The target is a RidA family protein from Alphaproteobacteria.

Target sequence: MPDDERVKALFTEWGFSDAVVTGDTVYLSGVVAALRPGETDLKLAYTRAMDRLGIILGRAGVTWDDVVEMTTYHTDIPGQMPTFKEVKHLYVKAPFPAWTAIGITRLVPDNGITEIKLVAKLPKKKDGSGTP

Starting nanobody, numbered sequentially along the chain: QVQLVESGGGLVQAGGSLRLSCAASGYTIDGADVGWFRQAPGKEREGVAAMIERLDMTLYADSVKGRFTISRDKGKNTVYLQMDSLKPEDTATYYCAAGRHITNEKPFTHWGQGTQVTVSS

Predicted structure:
Amino acid sequence: MPDDERVKALFTEWGFSDAVVTGDTVYLSGVVAALRPGETDLKLAYTRAMDRLGIILGRAGVTWDDVVEMTTYHTDIPGQMPTFKEVKHLYVKAPFPAWTAIGITRLVPDNGITEIKLVAKLPKKKDGSGTP
Amino acid sequence: QVQLVESGGGLVQAGGSLRLSCAASGYTIDGADVGWFRQAPGKEREGVAAMIERLDMTLYADSVKGRFTISRDKGKNTVYLQMDSLKPEDTATYYCAAGRHITNEKPFTHWGQGTQVTVSS
Repeated sequence: MPDDERVKALFTEWGFSDAVVTGDTVYLSGVVAALRPGETDLKLAYTRAMDRLGIILGRAGVTWDDVVEMTTYHTDIPGQMPTFKEVKHLYVKAPFPAWTAIGITRLVPDNGITEIKLVAKLPKKKDGSGTP
Repeated sequence: QVQLVESGGGLVQAGGSLRLSCAASGYTIDGADVGWFRQAPGKEREGVAAMIERLDMTLYADSVKGRFTISRDKGKNTVYLQMDSLKPEDTATYYCAAGRHITNEKPFTHWGQGTQVTVSS
């Protein structure tokens, strides 16, 4: 797709959000880890993506500890999974979310290596308000 | 209140360079999509450059590719557009935009008031 068409698509109001909160559940859109030009260290791509997810979680009023489901889409599971697991350990702690990992042909960005999709639950407020 | 304030516009000769800045207040650009748009008199507003954070992508209009560079400084909460090899056709009002929040917000829901760039032949 030519870049002019991609830039014009930004004006067509693509129907997605970074996250949707419904009831006590937060559904995040996938975040792509991608290698930047000249970059070969997968940890850099994964760290940026996990940090970006942390920002979105925070804006929705949750943290990594509130994540209940993680789905990951990898372009090269054998080559990528060891590094992904290492970085994931820095953010995702016990009790662990349900995790599904699958291999795919490619992601929207040409240099995308993994897309990460999360579902989280809003914590109950200590004062008993219960309404987010 | 969200405010995006552009600066750095002005008059420049063809072949010259300008750097536009967009300072954000009341809105954190870290984690947001950001973009630059322009509108010349009698023309529709057009996208110039964008950074889509969720996808880690940077896009440019074909007419500016290789000449313009979008960037951001998260510490200063500021977006930049470096414009090199300027042409008279680049003359326009340039707008900074930011968007994508929780819930179904439209892309680029926050806009600056614009800064004029005039490129003389």

All structures are computed, and every binding outcome comes from a prediction of the interface rather than a measurement.

The first candidate carries Asp30→Ala + Ala50→Asp. In CDR1, Asp30 grazes target Arg59, while Ala50 in CDR2 has no steady contact. The pair weakens predicted binding, and the starting design remains the template. No reliable pose emerges, so neither replacement can be singled out.

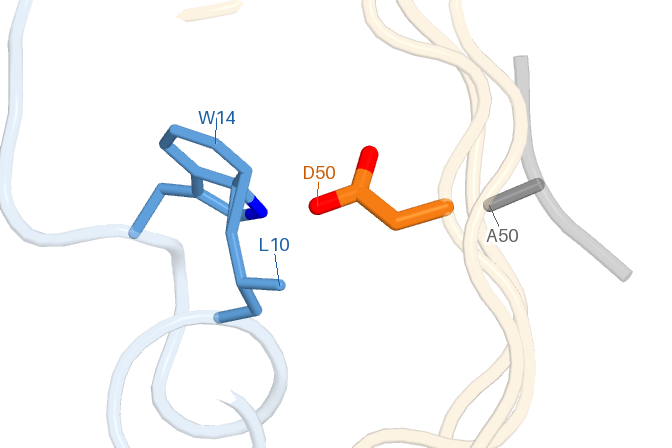
Ala50→Asp near target Leu10 and Trp14, with the old side chain gray, the new one orange and target residues blue. Each close-up shows one of several predicted models, with close polar atoms joined by dashes; the text follows the consensus of the predictions, so the two can differ.

In Leu55→Gly + Leu59→Arg + Glu105→Ala, the CDR2 leucines are replaced: Leu55 brushes target Val32 and Pro109, and Leu59 rests against target Val7. Glu105 in CDR3 has no steady partner. The predicted verdict is much worse, with no dependable pose. Losing nonpolar side chains beside nonpolar target residues may contribute.

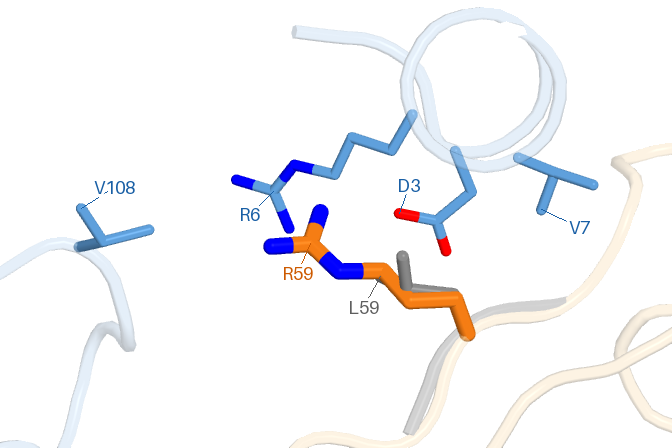
Leu59→Arg overlaid on the template's pose, near target Arg6, Val7 and Val108.

Gly31→Phe + Arg100→Phe + Lys106→Glu alters a CDR1 glycine whose backbone hydrogen-bonds to target Arg52, a CDR3 arginine lying against target Phe16, and a lysine without steady contacts. With these in place, predicted binding is weaker than the template's. The pose is uncertain, though a ring may be hard to fit where glycine sat.

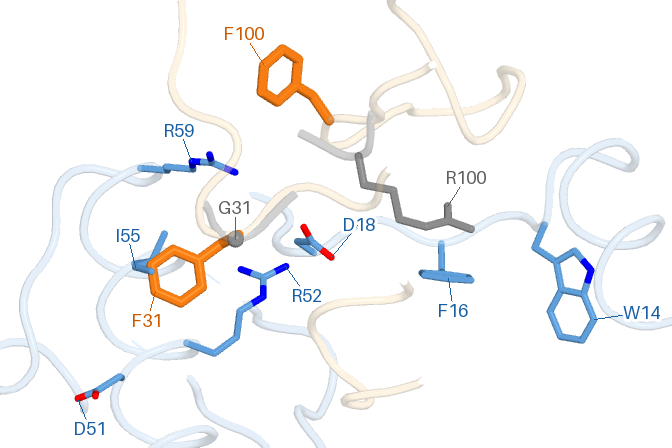
Arg100→Phe and Gly31→Phe overlaid on the template's pose, near target Phe16, Arg52 and Arg59.

Pro107→Arg replaces a CDR3 proline that only skims target Trp14. It weakens predicted binding and leaves no reliable pose. Proline restricts the backbone, so its removal may loosen the loop in this template.

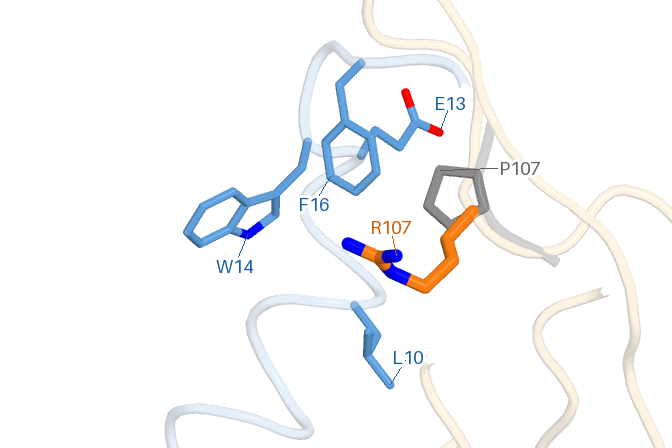
Pro107→Arg overlaid on the template's pose, near target Glu13, Trp14 and Phe16.

Gly31→Leu + Ile102→Leu changes the glycine bonded to target Arg52 and a CDR3 isoleucine lying against target Ala19 and Arg59. Predicted binding worsens, and the pose is unresolved. Added bulk at binder position 31 is again a possible cause, as is the altered branching at 102.

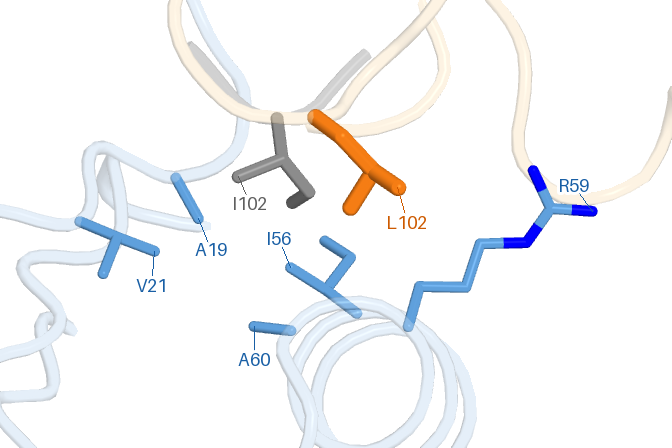
Ile102→Leu near target Ala19, Val21 and Arg59.

In Leu55→Met + Thr103→Asn, the leucine lightly contacts target Val32 and Pro109, and the CDR3 threonine pairs backbone to backbone with target Ala19. The candidate is predicted to bind more strongly and becomes the template. Met55 settles against target Val108 and Pro109. Asn103 keeps the pairing, meets target Val20 and hydrogen-bonds to the backbone of target Val21. Binder His101 and Asn104 also gain hydrogen bonds, although binder Arg54 loses its salt bridge to target Glu115. Fuller nonpolar packing and a better-bonded target strand could both contribute.

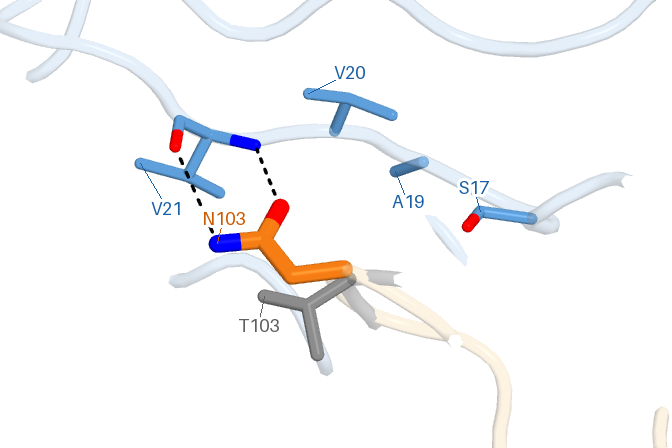
Thr103→Asn beside target Ala19, Val20 and Val21.

Asn103→Ser shortens the residue that now engages target Ala19, Val20 and Val21. The replacement lowers predicted binding. Serine keeps the hydrogen bonds but loses the Val20 packing, and the pose shifts, breaking contacts with target Val7, Arg48 and Arg59. Hydrogen bonding alone appears insufficient here.

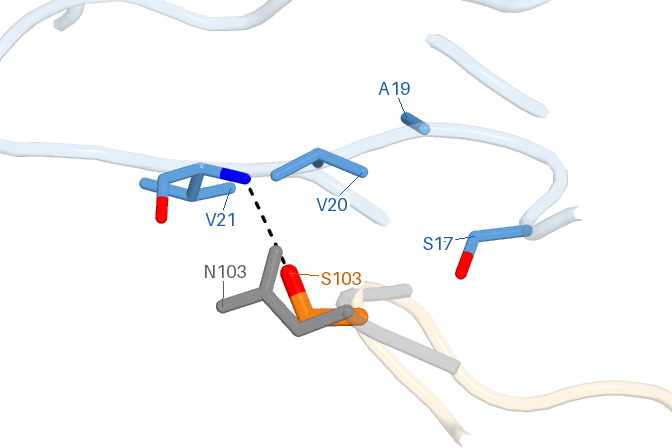
Asn103→Ser beside target Ala19, Val20 and Val21.

Tyr27→Arg + Arg100→His changes CDR1 and CDR3 residues that have no steady contact in the current template. The predicted verdict is an improvement, and both are carried forward. His100 packs against and hydrogen-bonds to target Arg59, while Arg27 makes no steady contact. In a shifted pose, binder Ile52 reaches target Phe16 and binder Met55 reaches target Trp14, though some other contacts lapse. A largely neutral histidine plausibly suits a neighboring arginine, but its effect is not isolated.

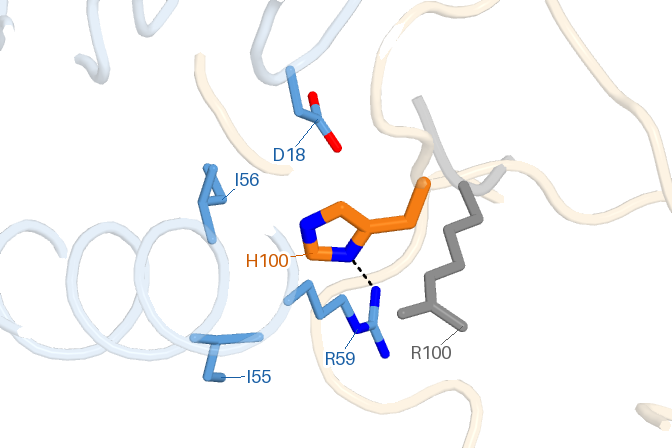
Arg100→His near target Asp18 and Arg59.

Leu59→Gln + His101→Thr replaces a leucine now resting on target Trp14 and a histidine paired with the backbone of target Asp18. With both in place, predicted binding is far weaker than the template's. Thr101 adds a bond to the Asp18 backbone, but Gln59 only brushes the target. Binder Met55 and Met57 also leave Trp14, and binder Asp56 loses its salt bridge to target Arg36. A loosened CDR2 probably outweighs the new bond.

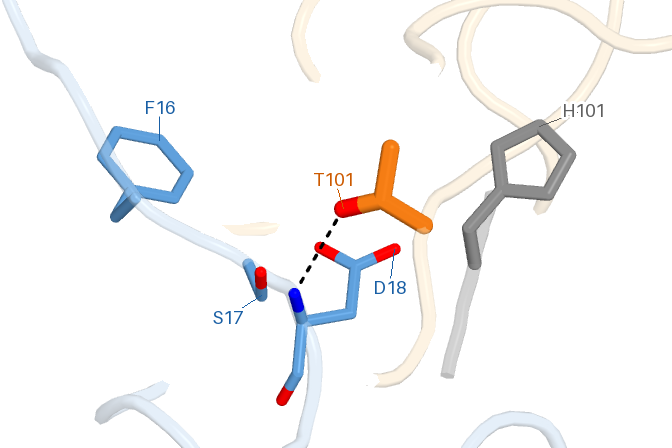
His101→Thr beside target Phe16, Ser17 and Asp18.

Met57→Leu + Leu59→Asp alters CDR2 residues that both contact target Trp14, with Met57 also meeting target Pro109. The pair reduces predicted binding. The pose shifts, Leu57 retains only Pro109, and Asp59 merely grazes target Leu10. Lost tryptophan packing and a charge beside nonpolar residues are likely costs.

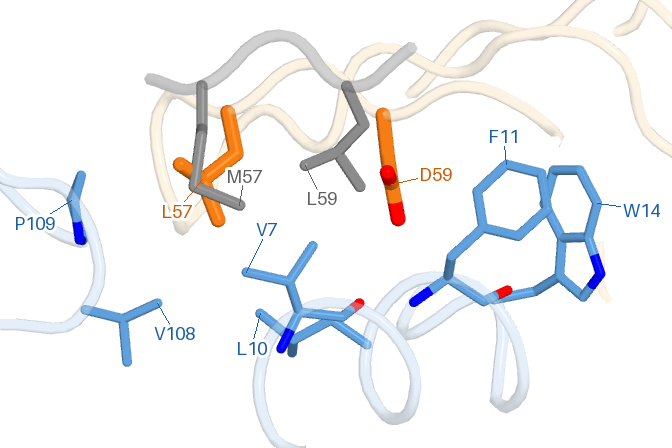
Met57→Leu and Leu59→Asp near target Leu10, Trp14 and Pro109.

Asp56→Gly + Met57→Leu replaces the same methionine and an aspartate that contacts target Ala34 and forms a salt bridge with target Arg36. Predicted binding worsens sharply, with no trustworthy pose. Glycine cannot form the bridge and may make CDR2 more flexible, although the leucine could share responsibility.

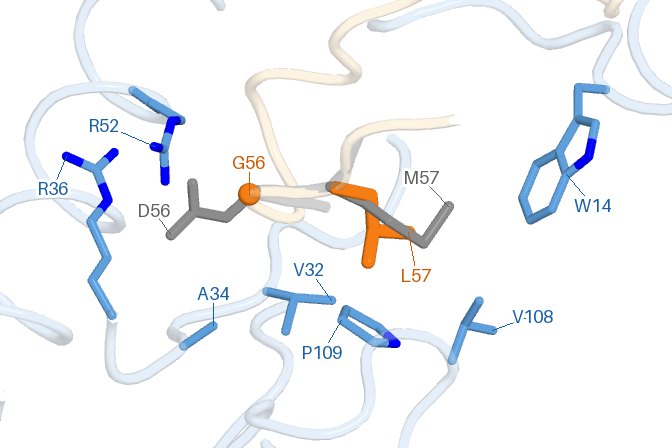
Asp56→Gly and Met57→Leu overlaid on the template's pose, near target Trp14, Ala34, Arg36 and Pro109.

In Ile102→Leu + Asn103→Leu, the isoleucine sits against target Ala19, Arg59 and Ala60, and the asparagine binds along target Ala19 to Val21. The candidate is predicted to bind much more weakly than the template and has no reliable pose. Leucine resembles asparagine in size but cannot hydrogen-bond through its side chain, which may account for part of the loss.

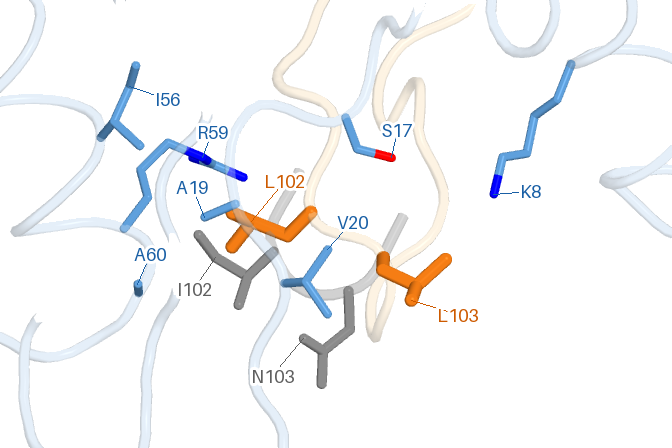
Ile102→Leu and Asn103→Leu near target Ala19, Val20, Arg59 and Ala60.

His100→Phe + His101→Arg + Asn103→Ile replaces residues that hydrogen-bond to target Arg59, Asp18, and Ala19 and Val21, respectively. Together they greatly weaken predicted binding, and the pose is undetermined. Nonpolar side chains at binder positions 100 and 103 probably forfeit useful hydrogen bonds.

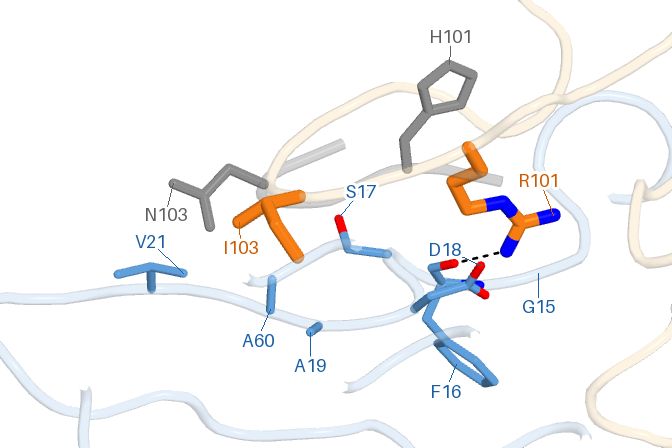
His101→Arg and Asn103→Ile near target Asp18, Ala19 and Val21.

Leu59→Gln + His101→Thr + Pro107→Arg revisits the leucine on target Trp14 and the histidine paired with target Asp18, along with a proline that grazes target Phe11. Predicted binding improves, and this becomes the template. Gln59 packs against Phe11 and Trp14 and hydrogen-bonds to the latter. Thr101 meets target Ser17 and bonds to Asp18 and target Ala19, while Arg107 bonds to the Phe11 backbone.

The same candidate without Pro107→Arg fares far worse in prediction, so that replacement makes the difference, despite being unfavorable in the starting design. Its value evidently depends on context, perhaps because it helps seat the other new side chains.

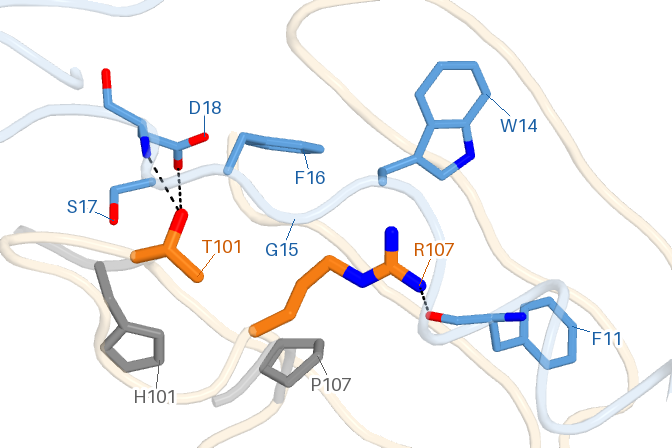
His101→Thr and Pro107→Arg near target Phe11, Trp14, Ser17 and Asp18.

Ile102→Tyr enlarges a side chain that rests on target Ala19. With it in place, predicted binding is weaker than the template's. Tyrosine additionally reaches target Val21 and Ala60, but binder Arg107 loses its bond to target Phe11, and binder Met57 trades target Pro109 for Trp14. The ring may gain local contact at the expense of the wider fit.

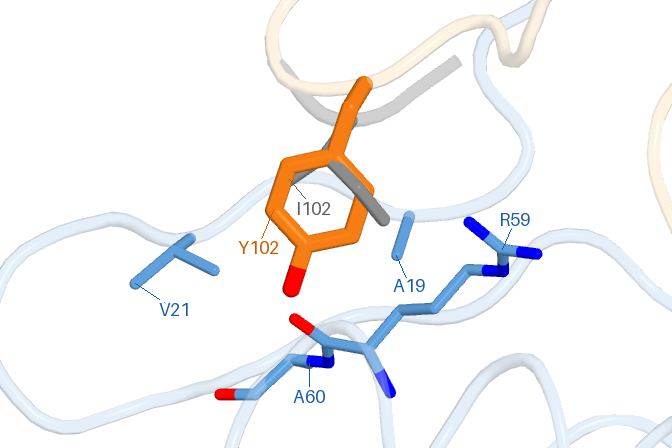
Ile102→Tyr near target Ala19, Val21 and Ala60.

Asn104→Gly removes the side chain of a CDR3 residue whose backbone hydrogen-bonds to target Ser17. It strengthens predicted binding and is carried forward. The bond persists, and the contacts do not explain the gain. Glycine may simply ease the loop's conformation.

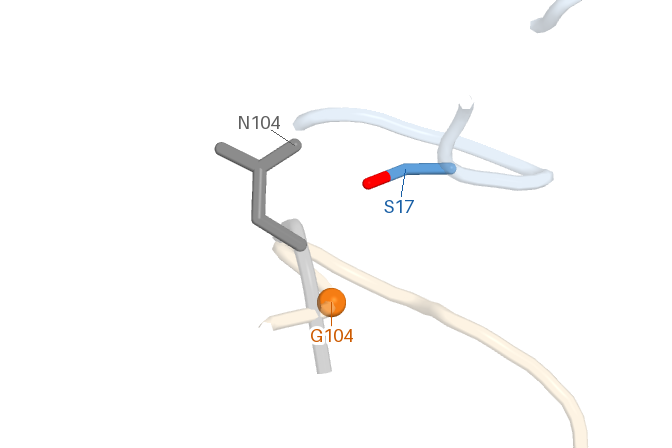
Asn104→Gly beside target Ser17.

Ile102→Arg + Asn103→Asp places charges where isoleucine meets target Ala19 and Arg59 and asparagine follows target Ala19 to Val21. The predicted verdict is much worse. Arg102 only skims the target, and both Asp103 and binder Thr101 lack the former backbone pairing with Ala19. Repulsion from target Arg59 and disturbed strand pairing are plausible causes.

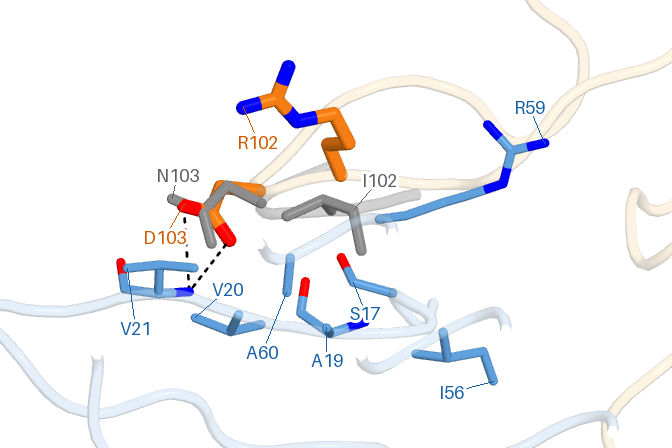
Ile102→Arg and Asn103→Asp near target Ala19, Val20, Val21 and Arg59.

Gln59→Leu + Ile102→Leu + Asn103→Arg changes those same CDR3 residues and the glutamine lying against target Phe11. The candidate's predicted binding falls far below the template's. Leu59 contacts target Leu10 and Phe11, but Leu102 loses target Arg59, Arg103 loses target Val21, and binder Gly104 no longer bonds to target Ser17. A poorer CDR3 fit is the likely explanation.

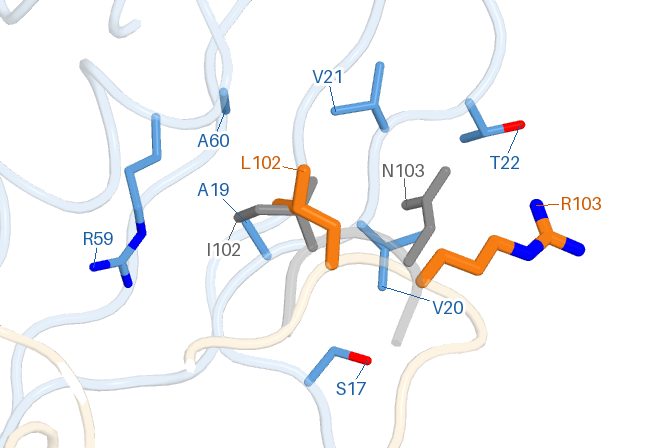
Ile102→Leu and Asn103→Arg near target Ala19, Val21 and Arg59.

The best design carries Tyr27→Arg + Leu55→Met + Leu59→Gln + Arg100→His + His101→Thr + Thr103→Asn + Asn104→Gly + Pro107→Arg. Its modelled interface is confident, and its predicted binding is far better than the starting design's.

Final sequence: QVQLVESGGGLVQAGGSLRLSCAASGRTIDGADVGWFRQAPGKEREGVAAMIERMDMTQYADSVKGRFTISRDKGKNTVYLQMDSLKPEDTATYYCAAGHTINGEKRFTHWGQGTQVTVSS

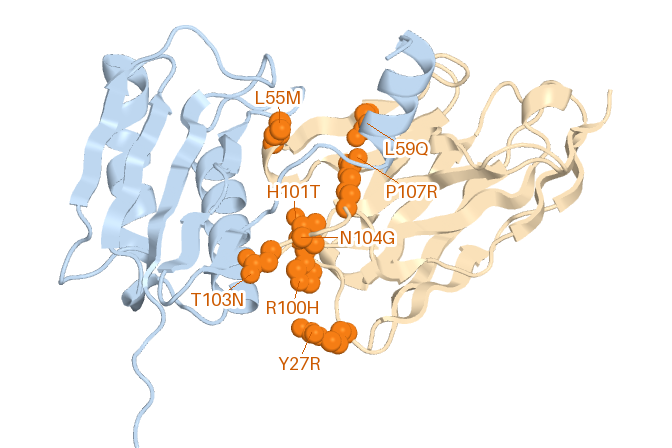
The final complex, with the target pale blue, the binder pale orange and side chains that differ from the start as orange spheres.

The predictions favor a CDR3 that pairs with the target backbone from Phe16 to Val21. In the binder, this means a small polar Thr101, a compact branched Ile102, an Asn103 that both packs and hydrogen-bonds, and a flexible Gly104, with His100 against target Arg59. Gln59 and Thr101 are favored together only when Arg107 accompanies them.

In CDR2, the predictions favor nonpolar Ile52, Met55 and Met57 over target Trp14, Phe16, Val108 and Pro109. Binder Glu53, Arg54 and Asp56 form modelled salt bridges with target Arg52, Glu115 and Arg36, respectively, although the first two are never varied.

Candidates with bulk at binder position 31, a charge at 59, glycine at 55 or 56, or any tested substitute for Ile102 or Asn103 are all disfavored. Most of that evidence comes from combined replacements, with only Ile102→Tyr and Asn103→Ser tested alone.